Substitutions in a nanobody directed at a HicB family antitoxin

The target was a bacterial HicB family antitoxin from a type II toxin-antitoxin system, possibly a single domain of it: MGDQERYDISEVSLKPSLLTVIIFPDSGRYVAKCPELDLATEMDTPHEAVEAIVQMLKEYAEDYHSREEMFARSPNRAHHKPYIDVLLECKTDWDIQELLEIKYGHLHLQPVSTGVA

The starting nanobody, numbered sequentially along the chain rather than by an antibody scheme, was: QVQLQESGGGLVQAGGSLRLSCAASGSISNINFMTWYRQAPGKQREWVATMFSLDRLYYASSVEGRFTLSRDNAKNTVYLQMNSLKPEDTAVYYCNLGEGEDYYWGQGTQVTVSS

Modelled complex:
């Protein structure tokens, strides 16, 4: 077997991000949330939470496709269809991850106001 | 209200090109997405390509490299340039537009690719 040809990596091709994943700690676990599709999951580590939301996106897209008429008639879910179309073309978990903009944050709790009118 | 009209379909030989137009009329403030679907007789409707806001463009693998989306904001029109057409591209092509929480469908334009 001959030597591999060496080359310089001079360019990285980037896909534009399509979906947002917000990762934040909550009660000793880590929540991953995709607001565009109203999906959320939680795991023991941030890494596991990213992996879990990637799987959830894949499963949701497949479920949406299999029951498309039901989802397309829902006022709260019909507008998910364009995202589903793109997700269904993904072949690997990496393809899905390339669509994500991952943001890390903190849960911000607000006191409930009890004003008197 | 928004109305969509597709145009630019027709009969073309394999290897040829067509440009489809999806023209929107009415009051349009911001387009969330514009999608092309196609449906051949006896087949399920198939996703072709989507333009999201900020001109993020996505294509089905069966058309990537051959089809190109573009738009003319002054005319409220999105185009689908279809090159290297194949007989399997024969279908009625529909556009779908999302604005806010509303979405709109066109009536379709026939594309026929002869071998």
């Amino acid at each position: 077997m001959g030597d591999q040809e060496r080359y310089d990596i001079s360019e990285v091709s980037l896909k534009p991000s399509l979906l947002t994943v917000i990762i934040f700690p909550d009660s000793g676990r880590y929540v991953a949330k995709c607001p565009e599709l109203d999906l959320a999951t939680e795991m023991d580590t941030p890494h596991e939470a990213v992996e879990a939301i990637v799987q959830m996106l894949k499963e949701y897209a497949e479920d949406y496709h299999s029951r498309e008429e039901m989802f397309a008639r829902s006022p709260n879910r019909a507008h998910h269809k364009p995202y589903i179309d793109v997700l269904l073309e993904c072949k690997t978990d990496w393809d899905i991850q390339e669509l994500l903009e991952i943001k890390y944050g903190h849960l911000h709790l607000q006191p409930v106001s009890t004003g008197v009118a | 209200q928004v109305q969509l009209q597709e145009s630019g379909g027709g009969l073309v030989q394999a290897g040829g090109s067509l440009r489809l137009s999806c023209a929107a009329s009415g009051s349009i403030s911001n387009i969330n997405f514009m999608t092309w679907y196609r449906q051949a007789p006896g087949k399920q409707r198939e996703w072709v390509a989507t333009m999201f806001s900020l001109d993020r463009l996505y294509y089905a693998s069966s058309v990537e490299g051959r089809f190109t989306l573009s738009r003319d904001n002054a005319k409220n029109t999105v185009y689908l340039q279809m090159n290297s057409l194949k007989p399997e591209d024969t279908a009625v092509y529909y556009c779908n537009l999302g604005e806010g929480e509303d979405y709109y469908w066109g009536q379709g334009t026939q594309v026929t690719v002869s071998s």

No experimental measurements were used; all structures and effects on binding are computational predictions.

1. When introduced into the starting binder, Phe52 to Tyr was predicted to impair binding severely. Phe52, in CDR2, had rested against target Leu18, Pro82, Tyr83 and Val86, whereas the variant could not be placed reliably on the target. Tyrosine adds only a hydroxyl, which suggests that this largely nonpolar patch lacked either room or a partner for it. The starting design remained the current lead.

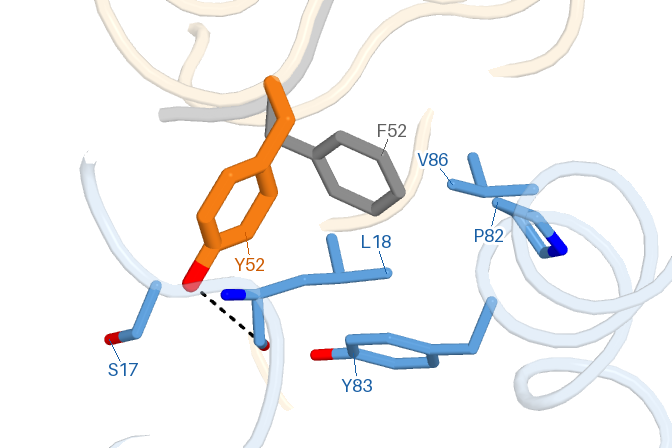
Phe52 to Tyr near target Leu18, Pro82, Tyr83 and Val86, with the old side chain in gray, the new one in orange and target residues in blue. Here and below, any dashes link polar atoms that lie close in one sampled model; a bond that most other predictions lack is treated as absent in the text.

2. For Thr35 to Val, Phe52 to Leu and Tyr103 to Phe together, predicted binding deteriorated relative to the current lead. Val35 in CDR1 sat more closely against target Pro82, and Phe103 in CDR3 reached His79 as well as Ala78, but Leu52 retained only Tyr83. The hydrogen bonds from binder Arg56 and Tyr58 to the target backbone also rearranged. Reduced coverage at position 52 was a plausible cause, though the substitutions were not separated, and none was kept.

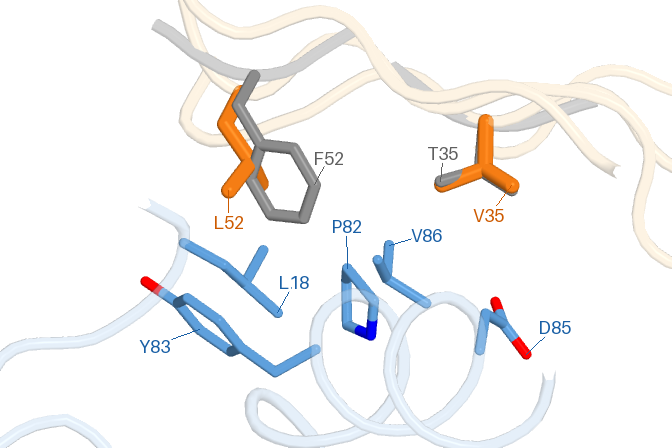
Phe52 to Leu and Thr35 to Val, with target Leu18, Pro82, Tyr83, Asp85 and Val86.

3. As a result of Thr35 to Ile, Tyr59 to Arg and Tyr103 to His, predicted affinity fell. Ile35 met target Pro82 and His103 added a hydrogen bond to the backbone of Ala78, while Arg59 in CDR2 gave up the tyrosine's marginal contact with Glu89. Binder Phe52 also lost touch with target Val86. That disturbance may have outweighed the local gains, and the set was discarded.

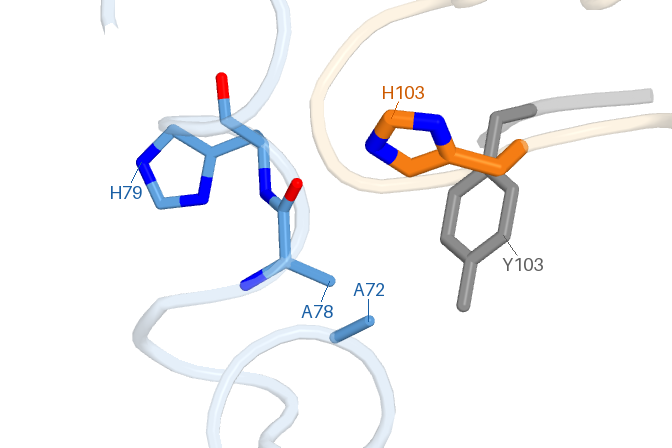
Tyr103 to His, with target Ala72, Ala78 and His79.

4. The predicted effect of Tyr58 to Arg on binding was positive. In CDR2, Tyr58 had hydrogen-bonded to the backbone of target Pro16 and lain against Leu18, Val86 and Leu99. Arginine preserved the hydrogen bond and the Val86 contact but not those with the leucines, so the contacts alone did not explain the gain. Its long, flexible side chain may have reached the backbone carbonyl more comfortably. This variant became the current lead.

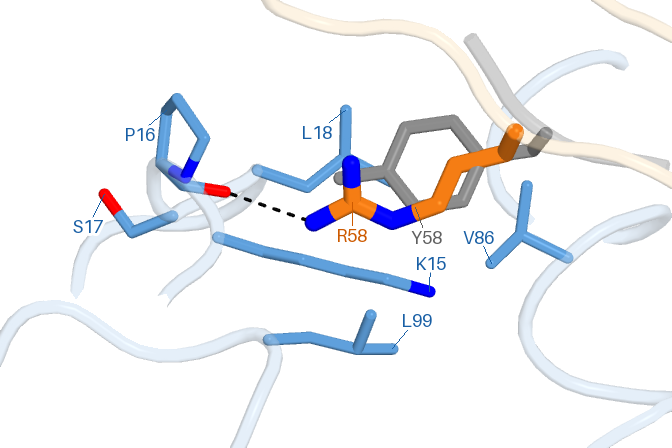
Tyr58 to Arg, with target Lys15, Pro16, Ser17, Leu18, Val86 and Leu99.

5. In this binder, Glu101 to Arg had no appreciable effect on predicted binding. The CDR3 glutamate had only grazed target Pro75, whereas arginine formed hydrogen bonds to the Pro75 backbone and to Asn76. Such bonds to a loop may do little more than replace bonds to water. The substitution was not adopted in this trial.

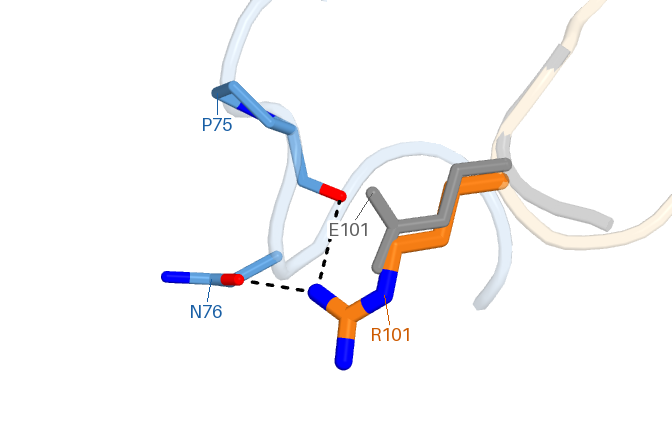
Glu101 to Arg, with target Pro75 and Asn76.

6. With Ile31 to Val, predicted binding stayed about level with the current lead. Neither side chain at this CDR1 position touched the target consistently, so removing a methyl group probably mattered little. Binder Arg56 and Arg58 both picked up contact with target Leu18, without evident benefit, and Ile31 was retained.

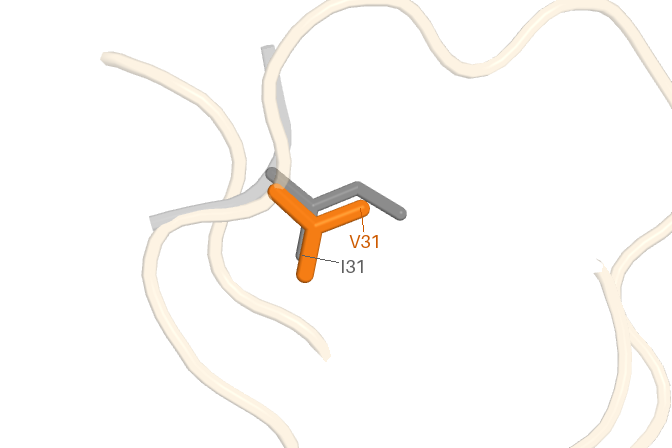
Ile31 to Val, with no target residue close enough to be drawn.

7. Through Phe33 to Tyr, Glu101 to Arg and Tyr103 to Val, the binder gained predicted affinity. Tyr33 in CDR1 lay against target Pro82, as phenylalanine had. Arg101 hydrogen-bonded to Asn76 and leaned on His79, and Val103 settled against Ala78 and His79, where tyrosine had made only glancing contact with Ala78, Lys81 and Pro82. The compact valine may have let CDR3 fit this helical surface more closely. Arg101 alone had been neutral, but the gain could not be assigned to any one substitution. All three were carried forward in the current lead.

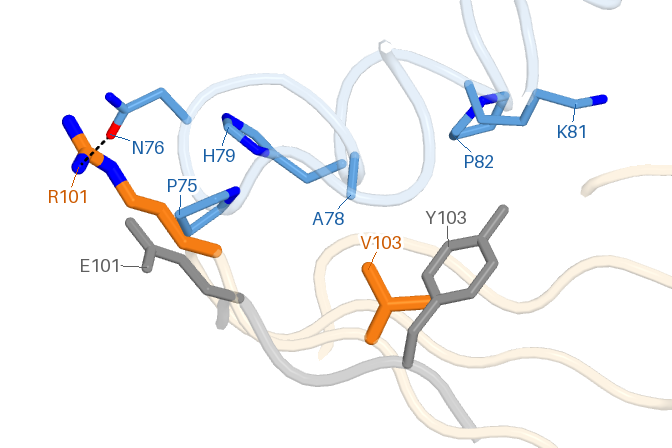
Tyr103 to Val and Glu101 to Arg, with target Pro75, Asn76, Ala78, His79, Lys81 and Pro82.

8. The combined effect of Ser29 to Ala, Leu54 to Gly and Glu99 to Arg on predicted binding was neutral. These binder positions, in CDR1, CDR2 and CDR3 respectively, made no lasting target contact before or after. That probably explains why even a charge reversal was tolerated. The current lead was unchanged.

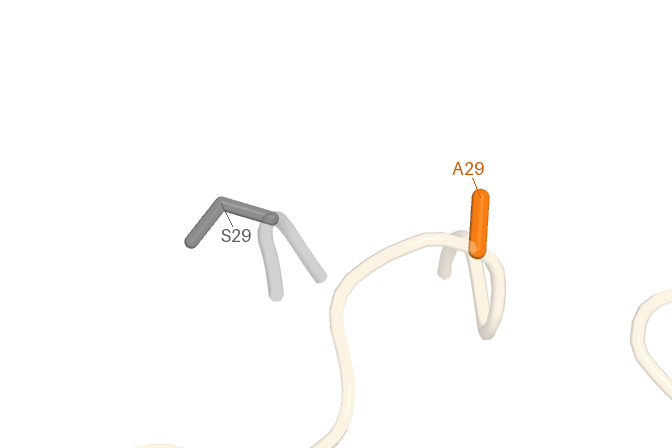
Ser29 to Ala, with the old binder laid onto the new pose and no target residue near enough to be drawn.

9. Introduced together, Arg56 to Gln, Arg58 to Gly and Tyr59 to Phe were predicted to weaken binding greatly. In the current lead, Arg56 of CDR2 lay along target Pro16 and Leu18 and hydrogen-bonded to the Ser17 backbone. Arg58 bonded to the Pro16 backbone and touched Lys15, Leu18 and Val86, while Tyr59 had no steady partner. The variant yielded no trustworthy complex and was rejected. Removing both arginines probably released this target loop, although their separate shares were unresolved.

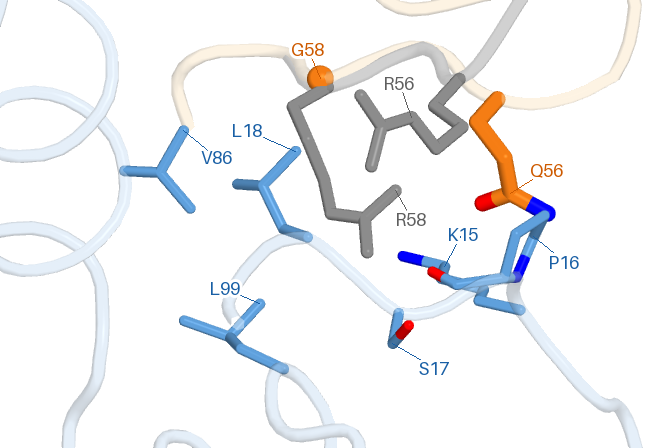
Arg58 to Gly and Arg56 to Gln, with the variant laid onto the earlier design's pose near target Lys15, Pro16, Ser17, Leu18 and Val86.

10. For Tyr33 to Trp, Thr35 to Ala and Arg101 to Leu, modelled binding declined against the current lead. Trp33 still met target Pro82, but Ala35 lost the threonine's light contact with it. Leu101 stayed against His79, yet its nonpolar side chain could not hydrogen-bond to Asn76. Either loss may have contributed, and a new contact between binder Tyr37 and target Lys81 did not compensate. The substitutions were dropped.

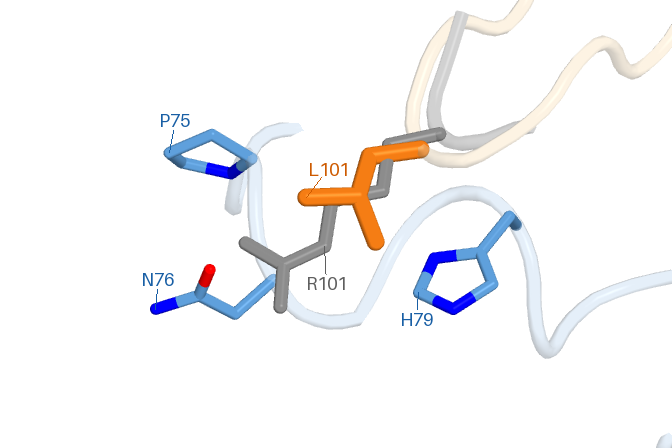
Arg101 to Leu, with target Pro75, Asn76 and His79.

11. As a result of Phe52 to Ile, much predicted affinity was lost. Isoleucine still reached target Leu18 and Tyr83 but no longer Pro82 or Val86. Minor gains elsewhere, including binder Arg56 against target Ser17, did not offset this. Hydrophobicity alone therefore seemed insufficient, the branched side chain apparently being unable to span the patch as the flat ring did. Phe52 was kept.

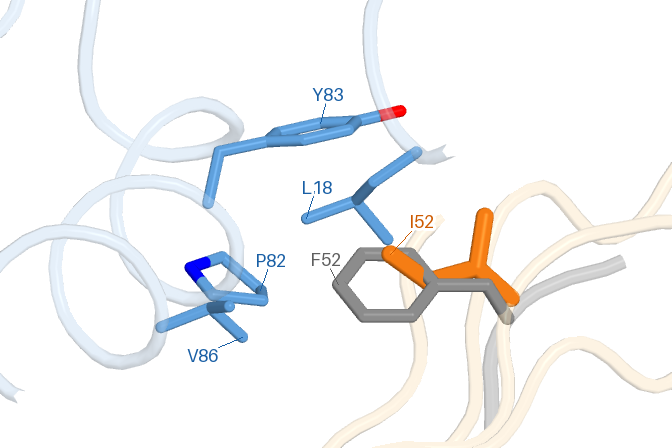
Phe52 to Ile, with target Leu18, Pro82, Tyr83 and Val86.

12. The predicted effect of Arg58 to Thr was strongly negative. Threonine touched only target Val86, losing the Pro16 backbone bond and the contacts with Lys15 and Leu18, and binder Tyr37 no longer rested on target Asp85. Although the substitution removed a positive charge from beside Lys15, the arginine's reach appeared to matter more than any repulsion. Arg58 stayed.

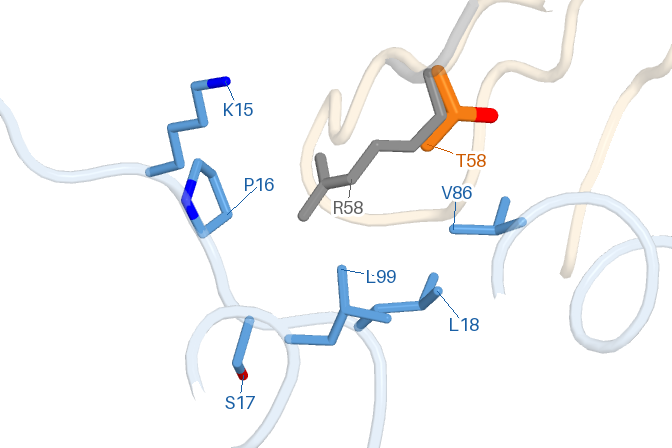
Arg58 to Thr, with target Lys15, Pro16, Ser17, Leu18, Val86 and Leu99.

13. Introduced alone, Tyr33 to Trp left predicted binding essentially unaffected. The indole kept the contact with target Pro82, extended to His79 and hydrogen-bonded to its backbone. Binder Tyr37 gained a bond to target Lys81, and binder Asp55 met Pro16. Why these additions brought no gain was unclear, but the result pointed to Ala35, Leu101 or the combination for the decline in trial 10. Tyr33 remained in the current lead.

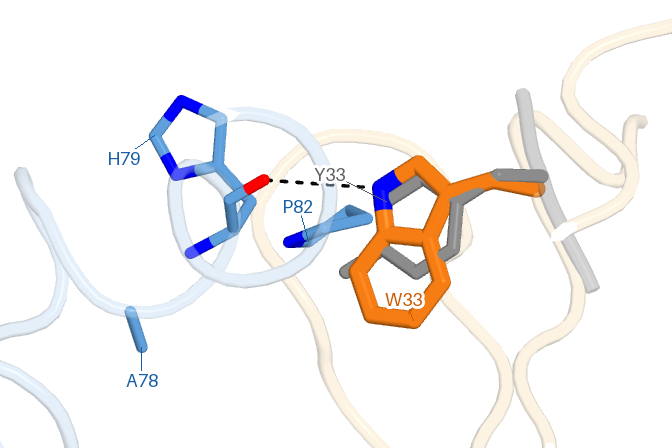
Tyr33 to Trp, with target Ala78, His79 and Pro82.

14. With Phe52 to Val, predicted binding deteriorated sharply relative to the current lead. No dependable binding arrangement emerged, and the variant was set aside. Valine is smaller still than isoleucine and presumably left much of the surface formed by target Leu18, Pro82, Tyr83 and Val86 uncovered.

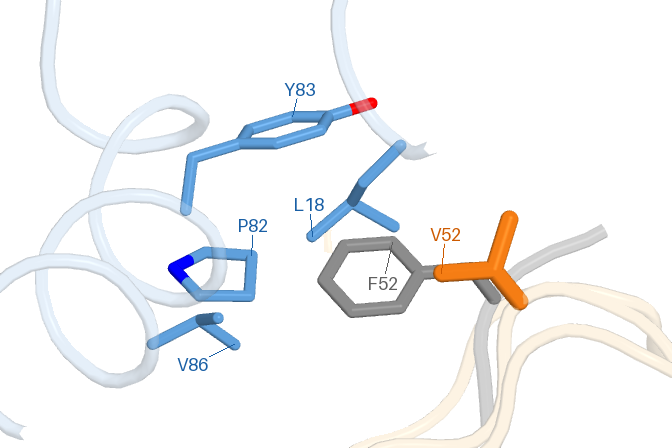
Phe52 to Val, with the variant laid onto the earlier design's pose beside target Leu18, Pro82, Tyr83 and Val86.

15. Tyr33 to His led to a loss of predicted affinity. Histidine lay against target Pro82 just as tyrosine had, so the contacts did not account for the difference. Proline rings associate well with aromatic faces, and the smaller, more polar imidazole may have been a poorer partner than phenylalanine, tyrosine or tryptophan. It was not retained.

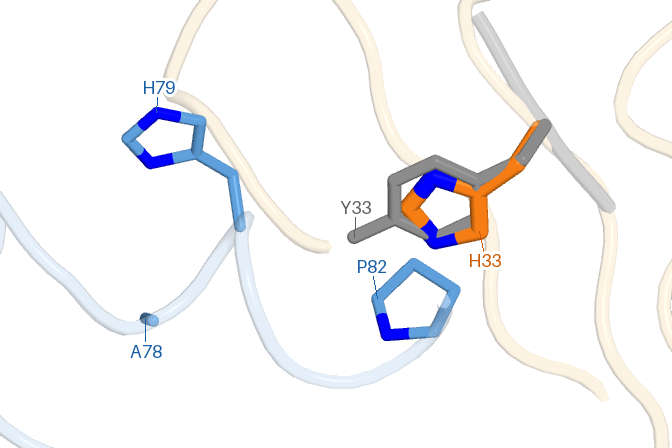
Tyr33 to His, with target Ala78, His79 and Pro82.

16. The effect of Arg101 to Asn on computed binding was neutral. Asparagine stayed against target His79 and hydrogen-bonded to it, replacing the arginine's bond to Asn76. Neither length nor positive charge thus seemed essential here, consistent with the earlier equivalence of glutamate and arginine. The current lead kept Arg101.

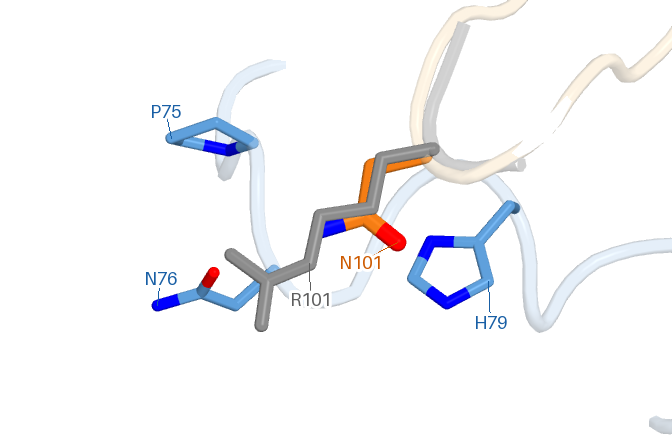
Arg101 to Asn, with target Pro75, Asn76 and His79.

17. Introduced by itself, Phe52 to Leu was predicted to impair binding heavily. The ring's contacts with target Leu18, Pro82, Tyr83 and Val86 gave way to a complex too uncertain to interpret, and the variant was rejected. Leucine apparently could no more replace the aromatic surface than isoleucine or valine. This supported its part in the decline in trial 2, although that trial used a different background.

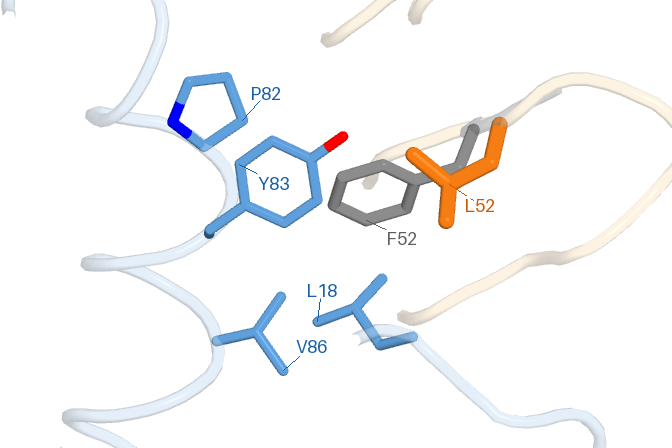
Phe52 to Leu, with target Leu18, Pro82, Tyr83 and Val86.

18. For Arg58 to Asn, predicted binding fell below that of the current lead. Like threonine, asparagine touched only target Val86, and binder Tyr37 again lost its packing against target Asp85. The amide was probably too short to reach the Pro16 backbone, as arginine and tyrosine both had. A new hydrogen bond from binder Tyr33 to the backbone of target His79 may have made the loss milder than with threonine. Arg58 was retained.

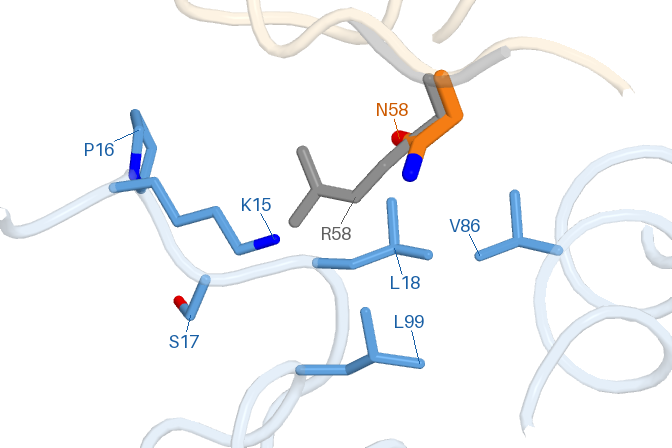
Arg58 to Asn, with target Lys15, Pro16, Ser17, Leu18, Val86 and Leu99.

19. As a result of Phe52 to Val, Arg58 to Glu and Arg101 to Glu, predicted affinity dropped steeply, and no credible pose was obtained. Val52 alone had been enough to produce such a result, so little could be inferred about the glutamates. Glu58 might complement the charge of target Lys15, but a carboxylate cannot donate a hydrogen bond to the Pro16 carbonyl. None of these substitutions was kept.

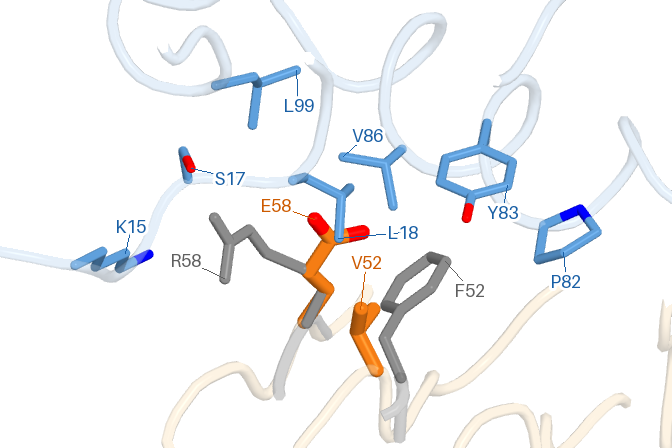
Phe52 to Val and Arg58 to Glu, with the variant laid onto the earlier design's pose near target Lys15, Leu18, Pro82, Tyr83 and Val86.

The best design overall was that of trial 7, carrying Phe33 to Tyr, Tyr58 to Arg, Glu101 to Arg and Tyr103 to Val. It was predicted to bind far better than the starting nanobody, with a confidently modelled interface.

Its sequence was: QVQLQESGGGLVQAGGSLRLSCAASGSISNINYMTWYRQAPGKQREWVATMFSLDRLRYASSVEGRFTLSRDNAKNTVYLQMNSLKPEDTAVYYCNLGEGRDVYWGQGTQVTVSS

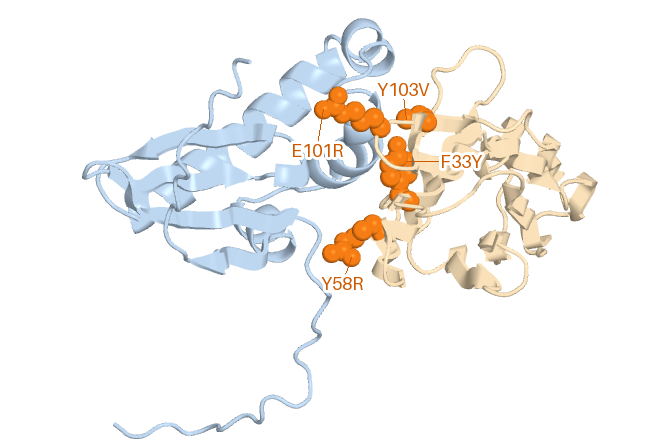
The whole final complex, with the target in pale blue, the binder in pale orange and the side chains that differ from the start as orange spheres.

The predictions favored, above all, phenylalanine at binder position 52, spanning target Leu18, Pro82, Tyr83 and Val86. They also favored a long hydrogen-bond donor at position 58, best of all arginine, reaching the Pro16 backbone while Arg56 held that of Ser17. Position 33 suited a sizeable aromatic ring against Pro82. In CDR3, valine at 103 beside Ala78 and His79 belonged to the best combination, and position 101 accepted either arginine or asparagine.

The framework supplied further contacts, whose importance was not tested by substitution. Binder Tyr37 hydrogen-bonded to target Asp85, Trp47 lay across Asp85, Val86 and Glu89, Ser61 bonded to Glu89, and Arg45 formed a salt bridge with Glu68. Binder positions 29, 31, 54 and 99 tolerated the changes tried. The predictions disfavored tyrosine or aliphatic residues at 52, short side chains at 58 and histidine at 33, and added contacts at the margins did not by themselves improve predicted binding.